A tryptophan looks out from a helix on our target, the addiction module toxin RelE from Planctomycetia. Leucine and methionine keep it company, acidic residues lie toward one end of the helix, and a beta strand runs nearby. Our binder for this surface is a nanobody.

Here is the target: MELDEFQDEWKELGLDIENDLWALQLMIMSGPKDSPVIPGTGGLRKIRFAPGRWKKGKSGAARICYVYFEEHWMVLLVTVYGKNEKDNLTEDEKAGIKQYIHMIEKFLSERDFR

And here is the starting nanobody: QVKLQESGGGLVQPGGSLRLSCASSVPIYSLAAMGWYRQAPGKQRELVAGINSRRLIRYADSVKGRFTISRDDAKNTVFLQMNSLTTEDTAVYYCNALVKIDDVYREYWGQGTQVTVSS

Backbone model:
């Protein structure tokens, strides 16, 4: 599961959407709670990923933000960016993500009771 | 530094089988995920099958029911059993590994092994 904006951002970094996305989800599911939740987001986590064709080092890694819905065993890919594009999420972005996460969590819970 | 070595490629007739192996220079239990990709001439590289450290497995739709990914931690090796091969399976097959080093998930590739399905 991923947002439409994630797919566009993934392409802008020069990454293959279909082949890299579910490999990424498989990687995240190896330890989905290993990264701490970003305060103020209601569940957003961040990892750094360096594709083999990119330069080594932290500054060359993509930052991937995701949510892990543990009761549903599901990862939602929210946004991805390079360090050159931004360092941190703004407080408005965090609040928006929090609201969106609550909407998705409610949707998943209602789907399970149908 | 993770080094991956593929083997088991070759020429096979349609309907035949091959088993690919990918040996890792490090214990595969330390890797977040491993997988097989393939690239046919003129096409984009595609993920064929993947397995993570918690043994969650995914397959591309085009290979489900025909291919099986497995791992042997004692041998530091991941396998791809390929059955019921067709000419559309002809490609270079690459082993891939994902590992967390210094708080960054890094991607490593093997050199590839050619699989050719032809009459």
């Amino acid at each position: 599961m991923e947002l439409d904006e994630f797919q566009d951002e993934w392409k802008e970094l020069g990454l293959d959407i279909e082949n890299d996305l579910w490999a990424l989800q498989l990687m995240i599911m190896s330890g989905p709670k290993d990264s701490p939740v970003i305060p103020g987001t209601g569940g957003l986590r961040k990892i750094r990923f360096a594709p083999g064709r990119w330069k080594k080092g932290k500054s060359g890694a993509a930052r991937i933000c995701y949510v892990y819905f543990e009761e549903h065993w599901m990862v939602l890919l929210v946004t991805v960016y390079g360090k050159n594009e931004k360092d941190n999420l703004t407080e408005d972005e965090k609040a928006g993500i929090k609201q969106y996460i609550h909407m998705i969590e409610k949707f998943l819970s209602e789907r399970d009771f149908r | 530094q993770v080094k991956l070595q593929e083997s088991g490629g070759g020429l096979v007739q349609p309907g035949g089988s091959l088993r690919l192996s990918c040996a890792s220079s490090v214990p595969i239990y330390s890797l977040a995920a491993m997988g097989w990709y393939r690239q046919a001439p003129g096409k984009q590289r595609e993920l064929v099958a993947g397995i993570n450290s918690r043994r969650l497995i995914r397959y591309a739709d085009s290979v489900k029911g025909r291919f099986t990914i497995s791992r042997d931690d004692a041998k530091n090796t991941v396998f791809l059993q390929m059955n019921s091969l067709t000419t559309e399976d002809t490609a270079v097959y690459y082993c891939n590994a994902l590992v967390k080093i210094d708080d960054v998930y890094r991607e490593y590739w093997g050199q590839g092994t050619q699989v050719t399905v032809s009459s």

Every structure and outcome is computed rather than measured, with each effect found by comparing how a model rates the predicted interfaces. Nanobody numbering simply runs along the sequence. Each step makes substitutions in the parent, the best design so far.

At the outset, the nanobody's CDR2 lies against the helix, around the target's Trp22, Leu26 and Ser30. CDR3 pairs with the strand at the target's Arg48 and Ala50, and the framework reaches the target's Asn19.

We begin in CDR2 with p.Gly50Arg, where the glycine only grazes the target's Leu26. The substitution is predicted to be severely damaging. No reliable pose emerges, and the likely reason is that a long, charged side chain cannot fit so close to a nonpolar stretch of helix.

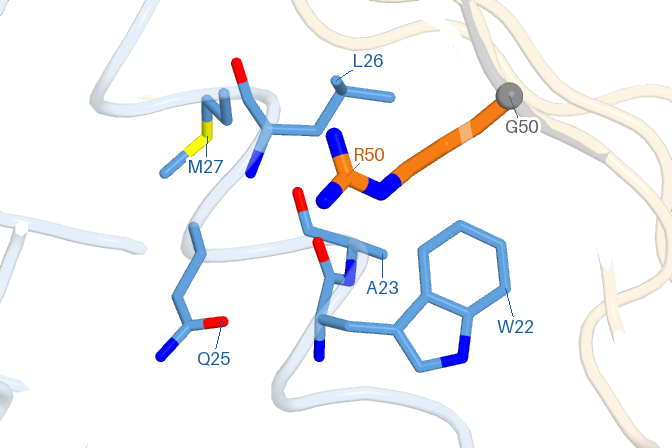
Here p.Gly50Arg is laid onto the parent's pose near the target's Trp22, Ala23, Leu26 and Met27, with the old residue gray, the new one orange and the target blue. Only one of the repeated predictions is pictured each time, with dashes for its possible hydrogen bonds; some don't hold up in repeat predictions, and the text doesn't count them.

Next comes p.Gly50Lys/p.Tyr105Phe. Besides that glycine, it replaces a CDR3 tyrosine that rests on the target's Met27, Ile47 and Phe49 and makes backbone hydrogen bonds with Arg48 and Ala50. The pair ranks far lower, with no trustworthy pose. Lysine may repeat arginine's problem, so we cannot tell whether the tyrosine's hydroxyl matters.

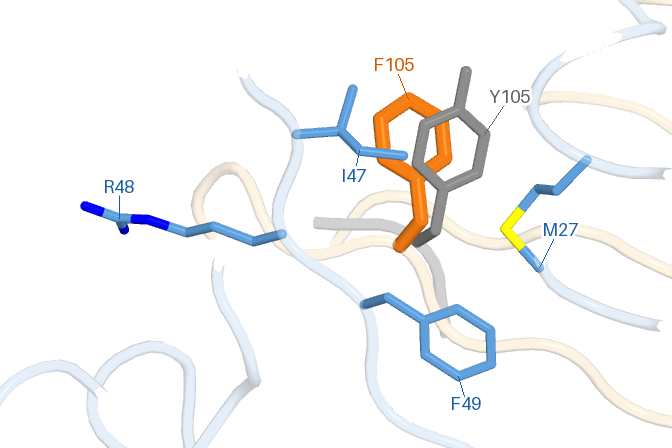
The p.Tyr105Phe substitution is shown with the target's Met27, Ile47, Arg48 and Phe49.

Now take p.Val104Trp/p.Glu107Tyr, both in CDR3. The valine leans on the target's Arg48. The glutamate pairs backbones with the target's Ala50, touches Pro51 and hydrogen bonds to the Gly52 backbone, although it sits near the similarly charged Asp20. The combination is predicted to be tolerated, ranking about level, and the parent stays. But the nanobody has moved. Trp104 now meets a nonpolar patch including the target's Met1, Phe69, Met74 and Leu76, while Tyr107 hydrogen bonds to the target's Gln25 and contacts Met29, Trp73 and Val75. This tie says little about the original site.

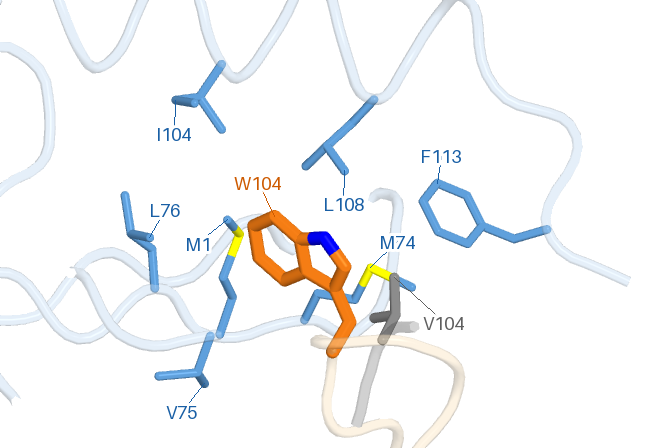
With the old binder laid onto the new pose, p.Val104Trp appears among the target's Met1, Met74, Val75, Leu76, Ile104 and Leu108.

Back in CDR2, p.Asn52Glu replaces an asparagine that hydrogen bonds to the backbone of the target's Leu26 and nestles against Leu26 and Ser30. The calculation strongly disfavors it and finds no convincing pose. An asparagine amide can donate a hydrogen bond to a backbone carbonyl. Glutamate cannot, and its extra length and charge probably add to the trouble.

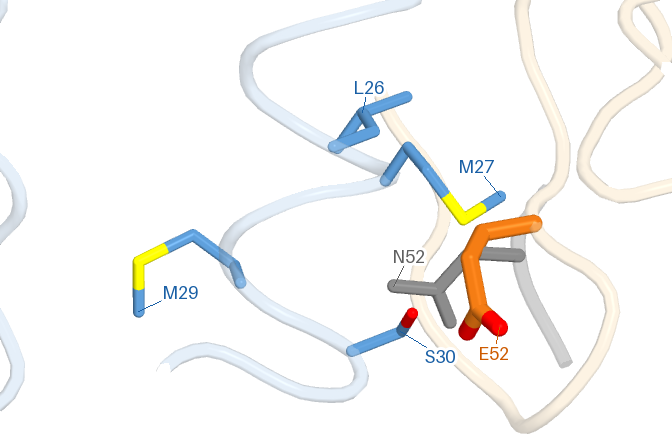
The target's Leu26, Met27, Met29 and Ser30 surround p.Asn52Glu.

With p.Ser53Asn/p.Tyr105Asp, we change a serine that just brushes the target's Ser30, along with the tyrosine over Met27, Ile47 and Phe49. This design is much less likely to bind, by the model, and its placement is uncertain. A carboxylate seems a poor match for that greasy patch, though the two effects cannot be separated.

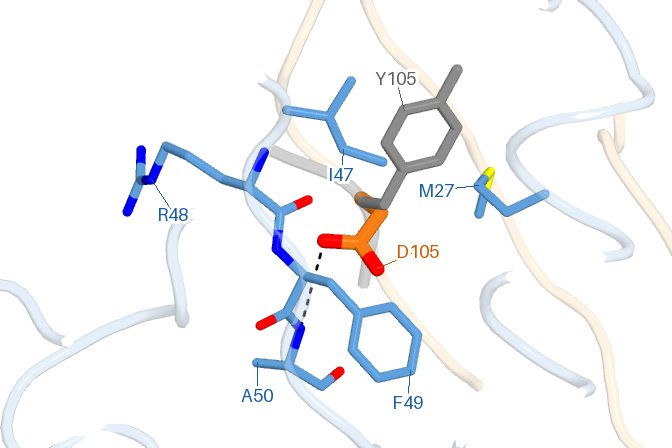
This view shows p.Tyr105Asp beside the target's Met27 and the strand from Ile47 to Ala50.

Then we have p.Glu107Tyr alone, at the glutamate that follows the target's Ala50, Pro51 and Gly52. It is far inferior by the score. No dependable pose remains, so removing the charge near the target's Asp20 is evidently not enough. The ring may disrupt the fit along the strand, and the earlier tie seems to have needed Trp104 and its different pose.

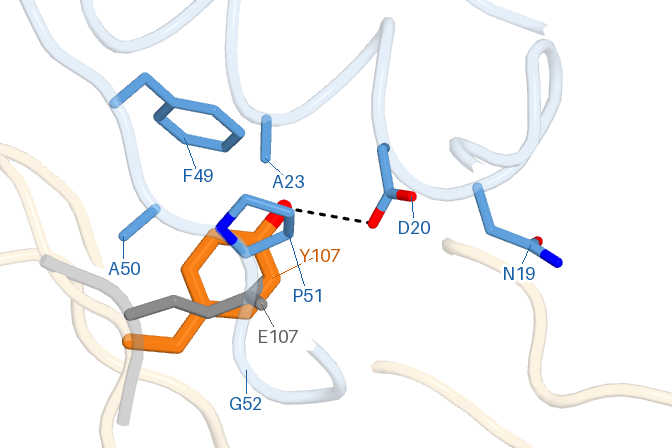
Here p.Glu107Tyr is drawn with the target's Asn19, Asp20, Phe49, Ala50, Pro51 and Gly52.

The step p.Asn52Lys/p.Tyr105Leu alters both the asparagine bonded to the target's Leu26 and the tyrosine lying on the strand. It ranks far below the parent, and the model cannot place it with confidence. Lysine may be too long for the asparagine's niche, and leucine covers less than an aromatic ring. Either could be responsible.

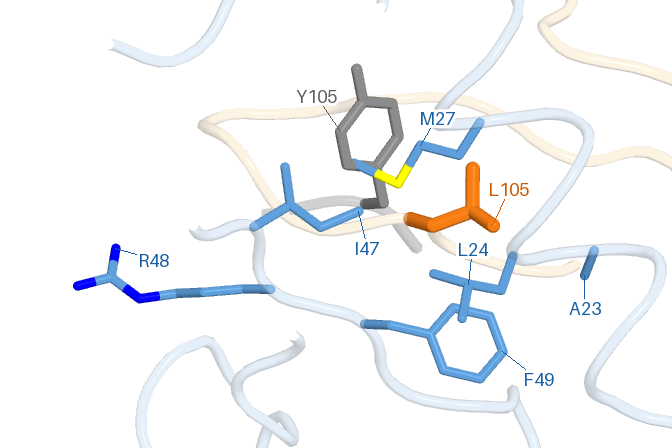
The p.Tyr105Leu substitution is seen near the target's Ala23, Leu24, Met27, Ile47 and Phe49.

Consider p.Arg54Trp, at a CDR2 arginine that lies against the target's Ser30. The prediction is that this is highly damaging. With no settled pose to inspect, we can only suspect that the broad, rigid indole is awkward at the end of the helix.

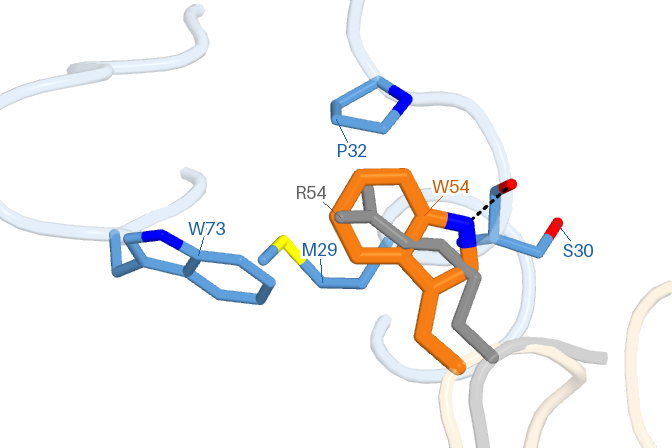
The target's Met29, Ser30, Pro32 and Trp73 frame p.Arg54Trp.

In p.Gly50Leu/p.Ile51Phe, both old residues make only glancing contact with the target's Leu26. The result is disfavored by the calculation. Leu50 does settle against the target's Ala23 and Leu26, but Phe51 adds nothing, and the framework's Leu47 loses its hydrogen bond to the target's Asn19. Added bulk may shift the nanobody, though we cannot assign that to one substitution.

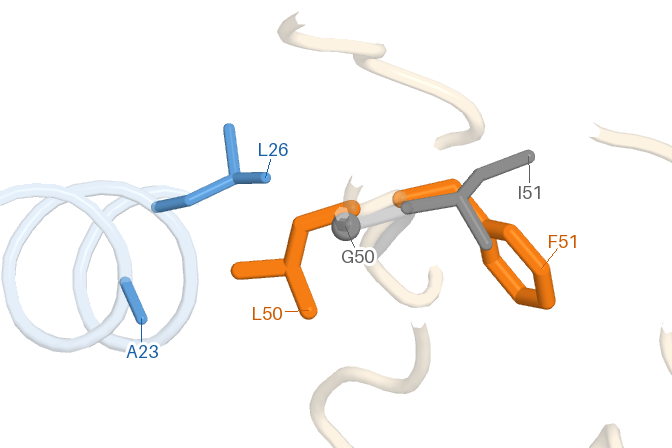
Both parts of p.Gly50Leu/p.Ile51Phe are shown with the target's Ala23 and Leu26.

Over in CDR1, p.Ala32Gly removes a methyl group from a residue that skims the target's Met27 and Ser30. The variant ranks lower. Glycine skims the same residues, and elsewhere some packing is gained while the nanobody's Leu47 again loses its bond to the target's Asn19. The contacts give no clear explanation, but glycine may loosen the loop.

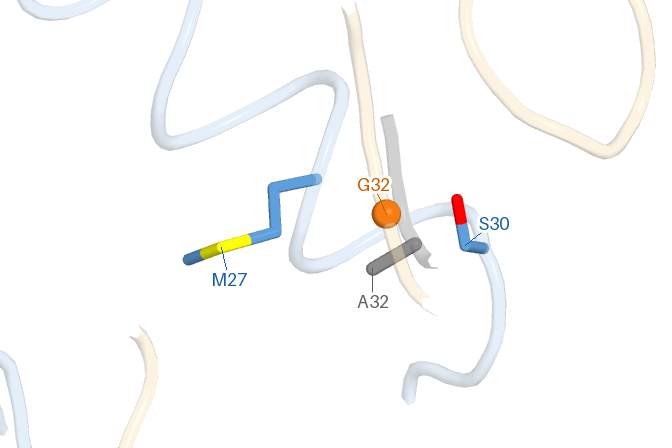
Here p.Ala32Gly sits next to the target's Met27 and Ser30.

Now we try p.Arg58Tyr/p.Leu98Ile. The CDR2 arginine lies on the target's Trp22, and the CDR3 leucine on Met27 and Phe49. This pair is predicted to be advantageous, and it becomes the parent. Tyr58 spans the target's Trp22 and Leu26, while Ile98 keeps Met27 but lets go of Phe49. The framework's Arg45 gains a salt bridge to the target's Asp20, and Glu107 no longer crowds that charge, though Leu47 gives up its hydrogen bond. An aromatic ring plausibly suits this face of the helix, but neither substitution is isolated.

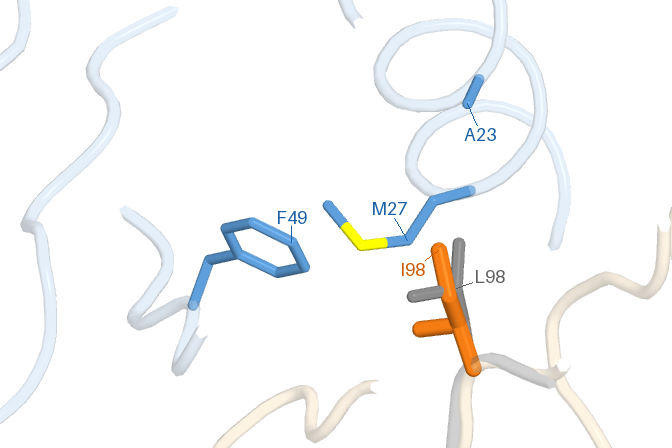
The p.Leu98Ile substitution is shown with the target's Ala23, Met27 and Phe49.

On that parent comes p.Leu31Phe, at a CDR1 residue with no consistent contact with the target. The design is more likely to bind, by the model, and we carry it forward. Phe31 makes no consistent contact either. Instead, the framework's Tyr37 and Leu47 close onto the target's Asp20, Ile98 reaches Phe49, and the Arg45 salt bridge disappears. The effect looks indirect, perhaps through the way CDR1 supports its neighbors.

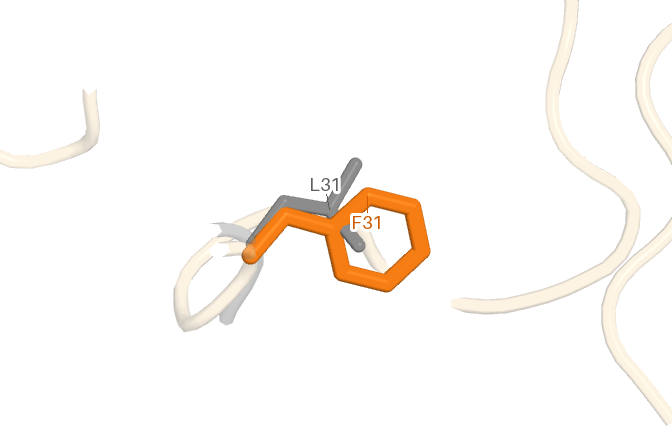
This is p.Leu31Phe, with no target residue close enough to draw.

We return to the tyrosine on the target's Met27, Ile47 and Phe49 with p.Tyr105Ser. It ranks far below the parent. Serine preserves the backbone hydrogen bonds to the target's Arg48 and Ala50 and still touches Phe49, but Met27 and Ile47 are left behind. Because this substitution comes alone, it is our clearest evidence that strand pairing is not sufficient. The ring's packing between helix and strand appears to matter greatly.

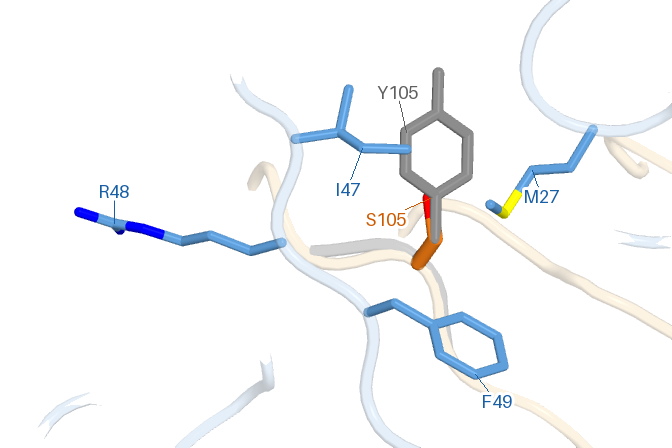
Here p.Tyr105Ser faces the target's Met27, Ile47, Arg48 and Phe49.

Next is p.Ile51Trp, where the isoleucine hardly meets the target's Leu26. This one is inferior by the score. Tryptophan gets no more contact, and the nanobody's Glu107 loses a hydrogen bond that it makes to the target's Asn19 in the parent. As may be true of phenylalanine here, a large ring could disturb the nanobody's own packing.

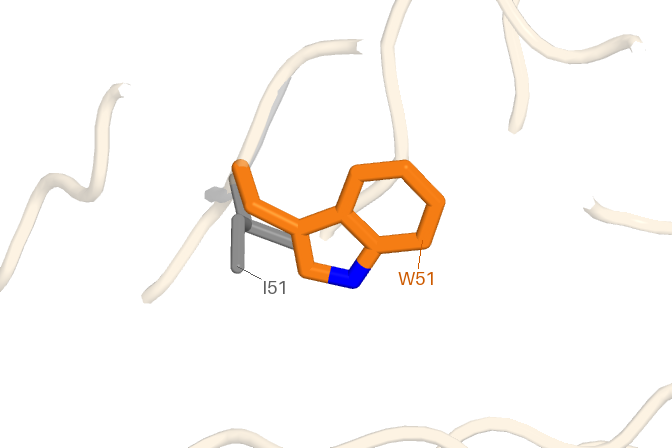
The p.Ile51Trp substitution appears alone, since no target residue is near enough to draw.

The step p.Tyr58Asn/p.Ile98Leu changes the tyrosine on the target's Trp22 and Leu26 and the isoleucine on Met27 and Phe49. The calculation disfavors it. Leu98 keeps both of its partners, whereas Asn58 holds only Trp22. The nanobody's Asp103 gains a salt bridge to the target's Arg48, but framework packing on Asp20 is lost. The missing ring is a reasonable suspect, although again two things change together.

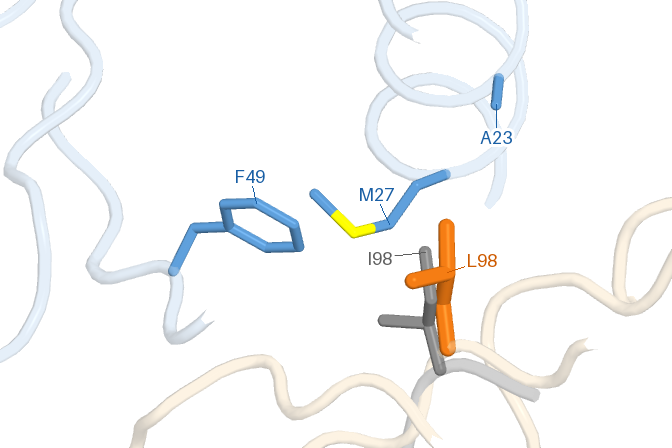
The target's Ala23, Met27 and Phe49 are drawn around p.Ile98Leu.

In CDR1, p.Ala33Asp replaces an alanine in faint contact with the target's Met27. It is predicted to be very damaging. Asp33 actually contacts Met27 and hydrogen bonds to its backbone, but the framework loses its packing on the target's Asp20 and Ala23. Burying a charge beside methionine probably costs more than the new bond returns.

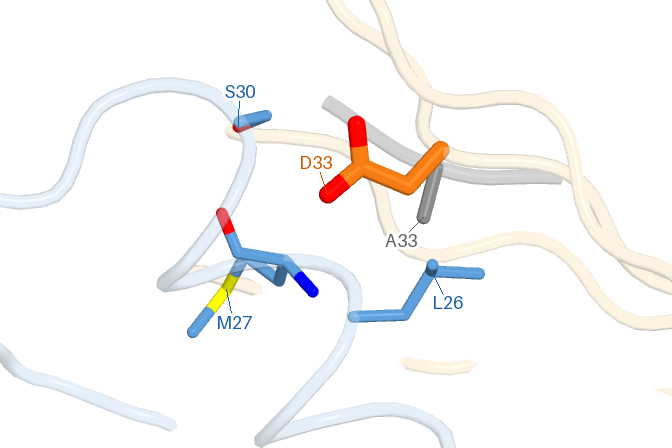
Here p.Ala33Asp is seen with the target's Leu26, Met27 and Ser30.

With p.Lys100Arg, we alter a CDR3 lysine that only just reaches the target's Asp34. The ranking is essentially unchanged, so the parent stays. Arginine forms a salt bridge with Asp34, but an ion pair at the rim, competing with water, may be worth little.

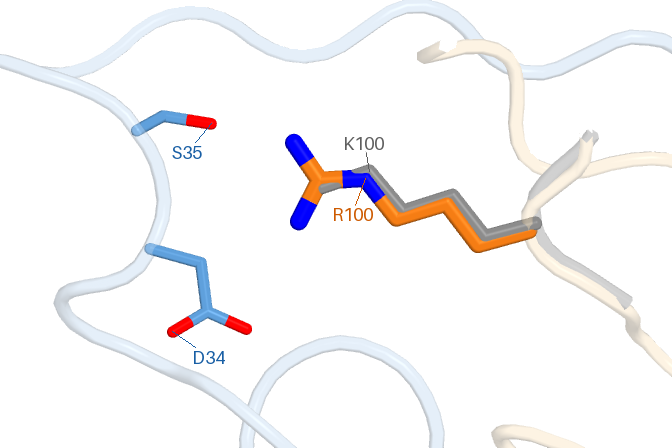
The p.Lys100Arg substitution is shown near the target's Asp34 and Ser35.

Then p.Ile98Tyr replaces the isoleucine against the target's Met27 and Phe49. The model predicts that it is tolerated, with no real gain, and we keep isoleucine. Tyrosine retains both contacts and adds the target's Ala23. This position seems to accept several hydrophobic shapes without rewarding extra size.

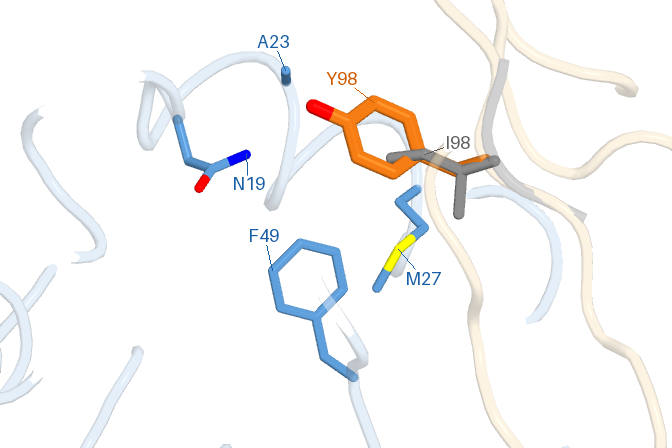
Here p.Ile98Tyr lies among the target's Asn19, Ala23, Met27 and Phe49.

Now p.Arg54His revisits the arginine on the target's Ser30. It ranks about the same and is not carried forward. Histidine keeps that contact and hydrogen bonds to the Ser30 backbone, while the nanobody's Asn52 loses its packing there. So a full positive charge seems unnecessary, and tryptophan's problem is more likely its size.

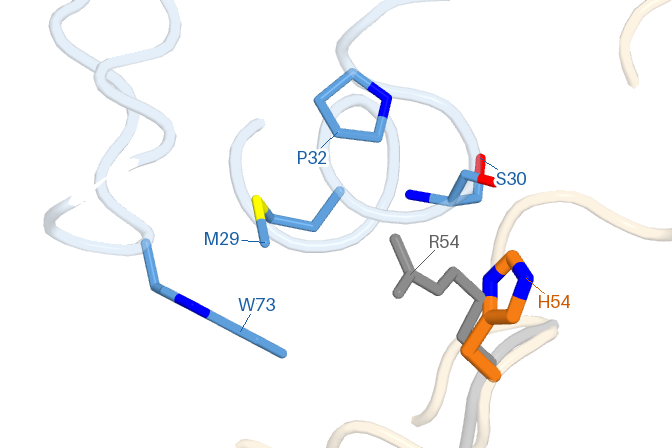
The p.Arg54His substitution is drawn with the target's Met29, Ser30, Pro32 and Trp73.

The best design overall is therefore p.Leu31Phe/p.Arg58Tyr/p.Leu98Ile. It ranks far above the start, and its interface is predicted with confidence.

Its sequence is: QVKLQESGGGLVQPGGSLRLSCASSVPIYSFAAMGWYRQAPGKQRELVAGINSRRLIYYADSVKGRFTISRDDAKNTVFLQMNSLTTEDTAVYYCNAIVKIDDVYREYWGQGTQVTVSS

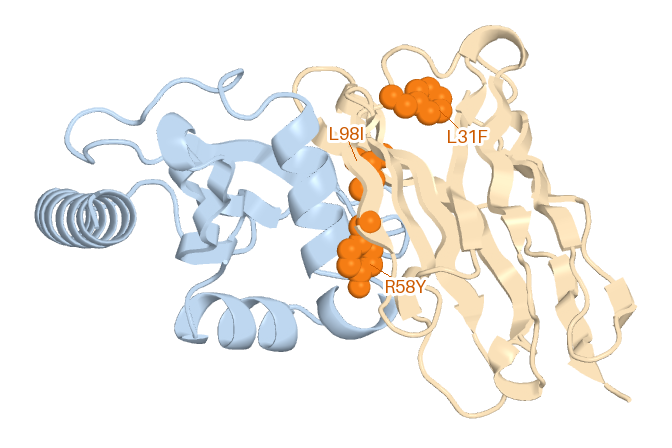
The whole final complex has the target in pale blue, the nanobody in pale orange, and the side chains that differ from the start as orange spheres.

So what does this target want? The predictions favor nonpolar cover for its helix and the neighboring strand, supported by backbone hydrogen bonds. On the nanobody, that means tyrosine at 105, bridging the target's Met27, Ile47 and Phe49, and glutamate at 107, continuing along Ala50 to Gly52. It means asparagine at 52 for the backbone of the target's Leu26, and a hydrophobic residue at 98 against Met27 and Phe49. Tyrosine at 58 probably suits the target's Trp22 and Leu26, though it is only tested alongside another substitution. Phenylalanine at 31 is favored without touching the target, while position 54 takes arginine or histidine.

The predictions argue against charge at nanobody positions 33, 50 and 52, large rings at 51, tryptophan at 54, tyrosine alone at 107, and trimming the side chains at 32 or 105. They favor keeping small residues where the nanobody passes close to the helix, and give little reward for an extra salt bridge at the rim.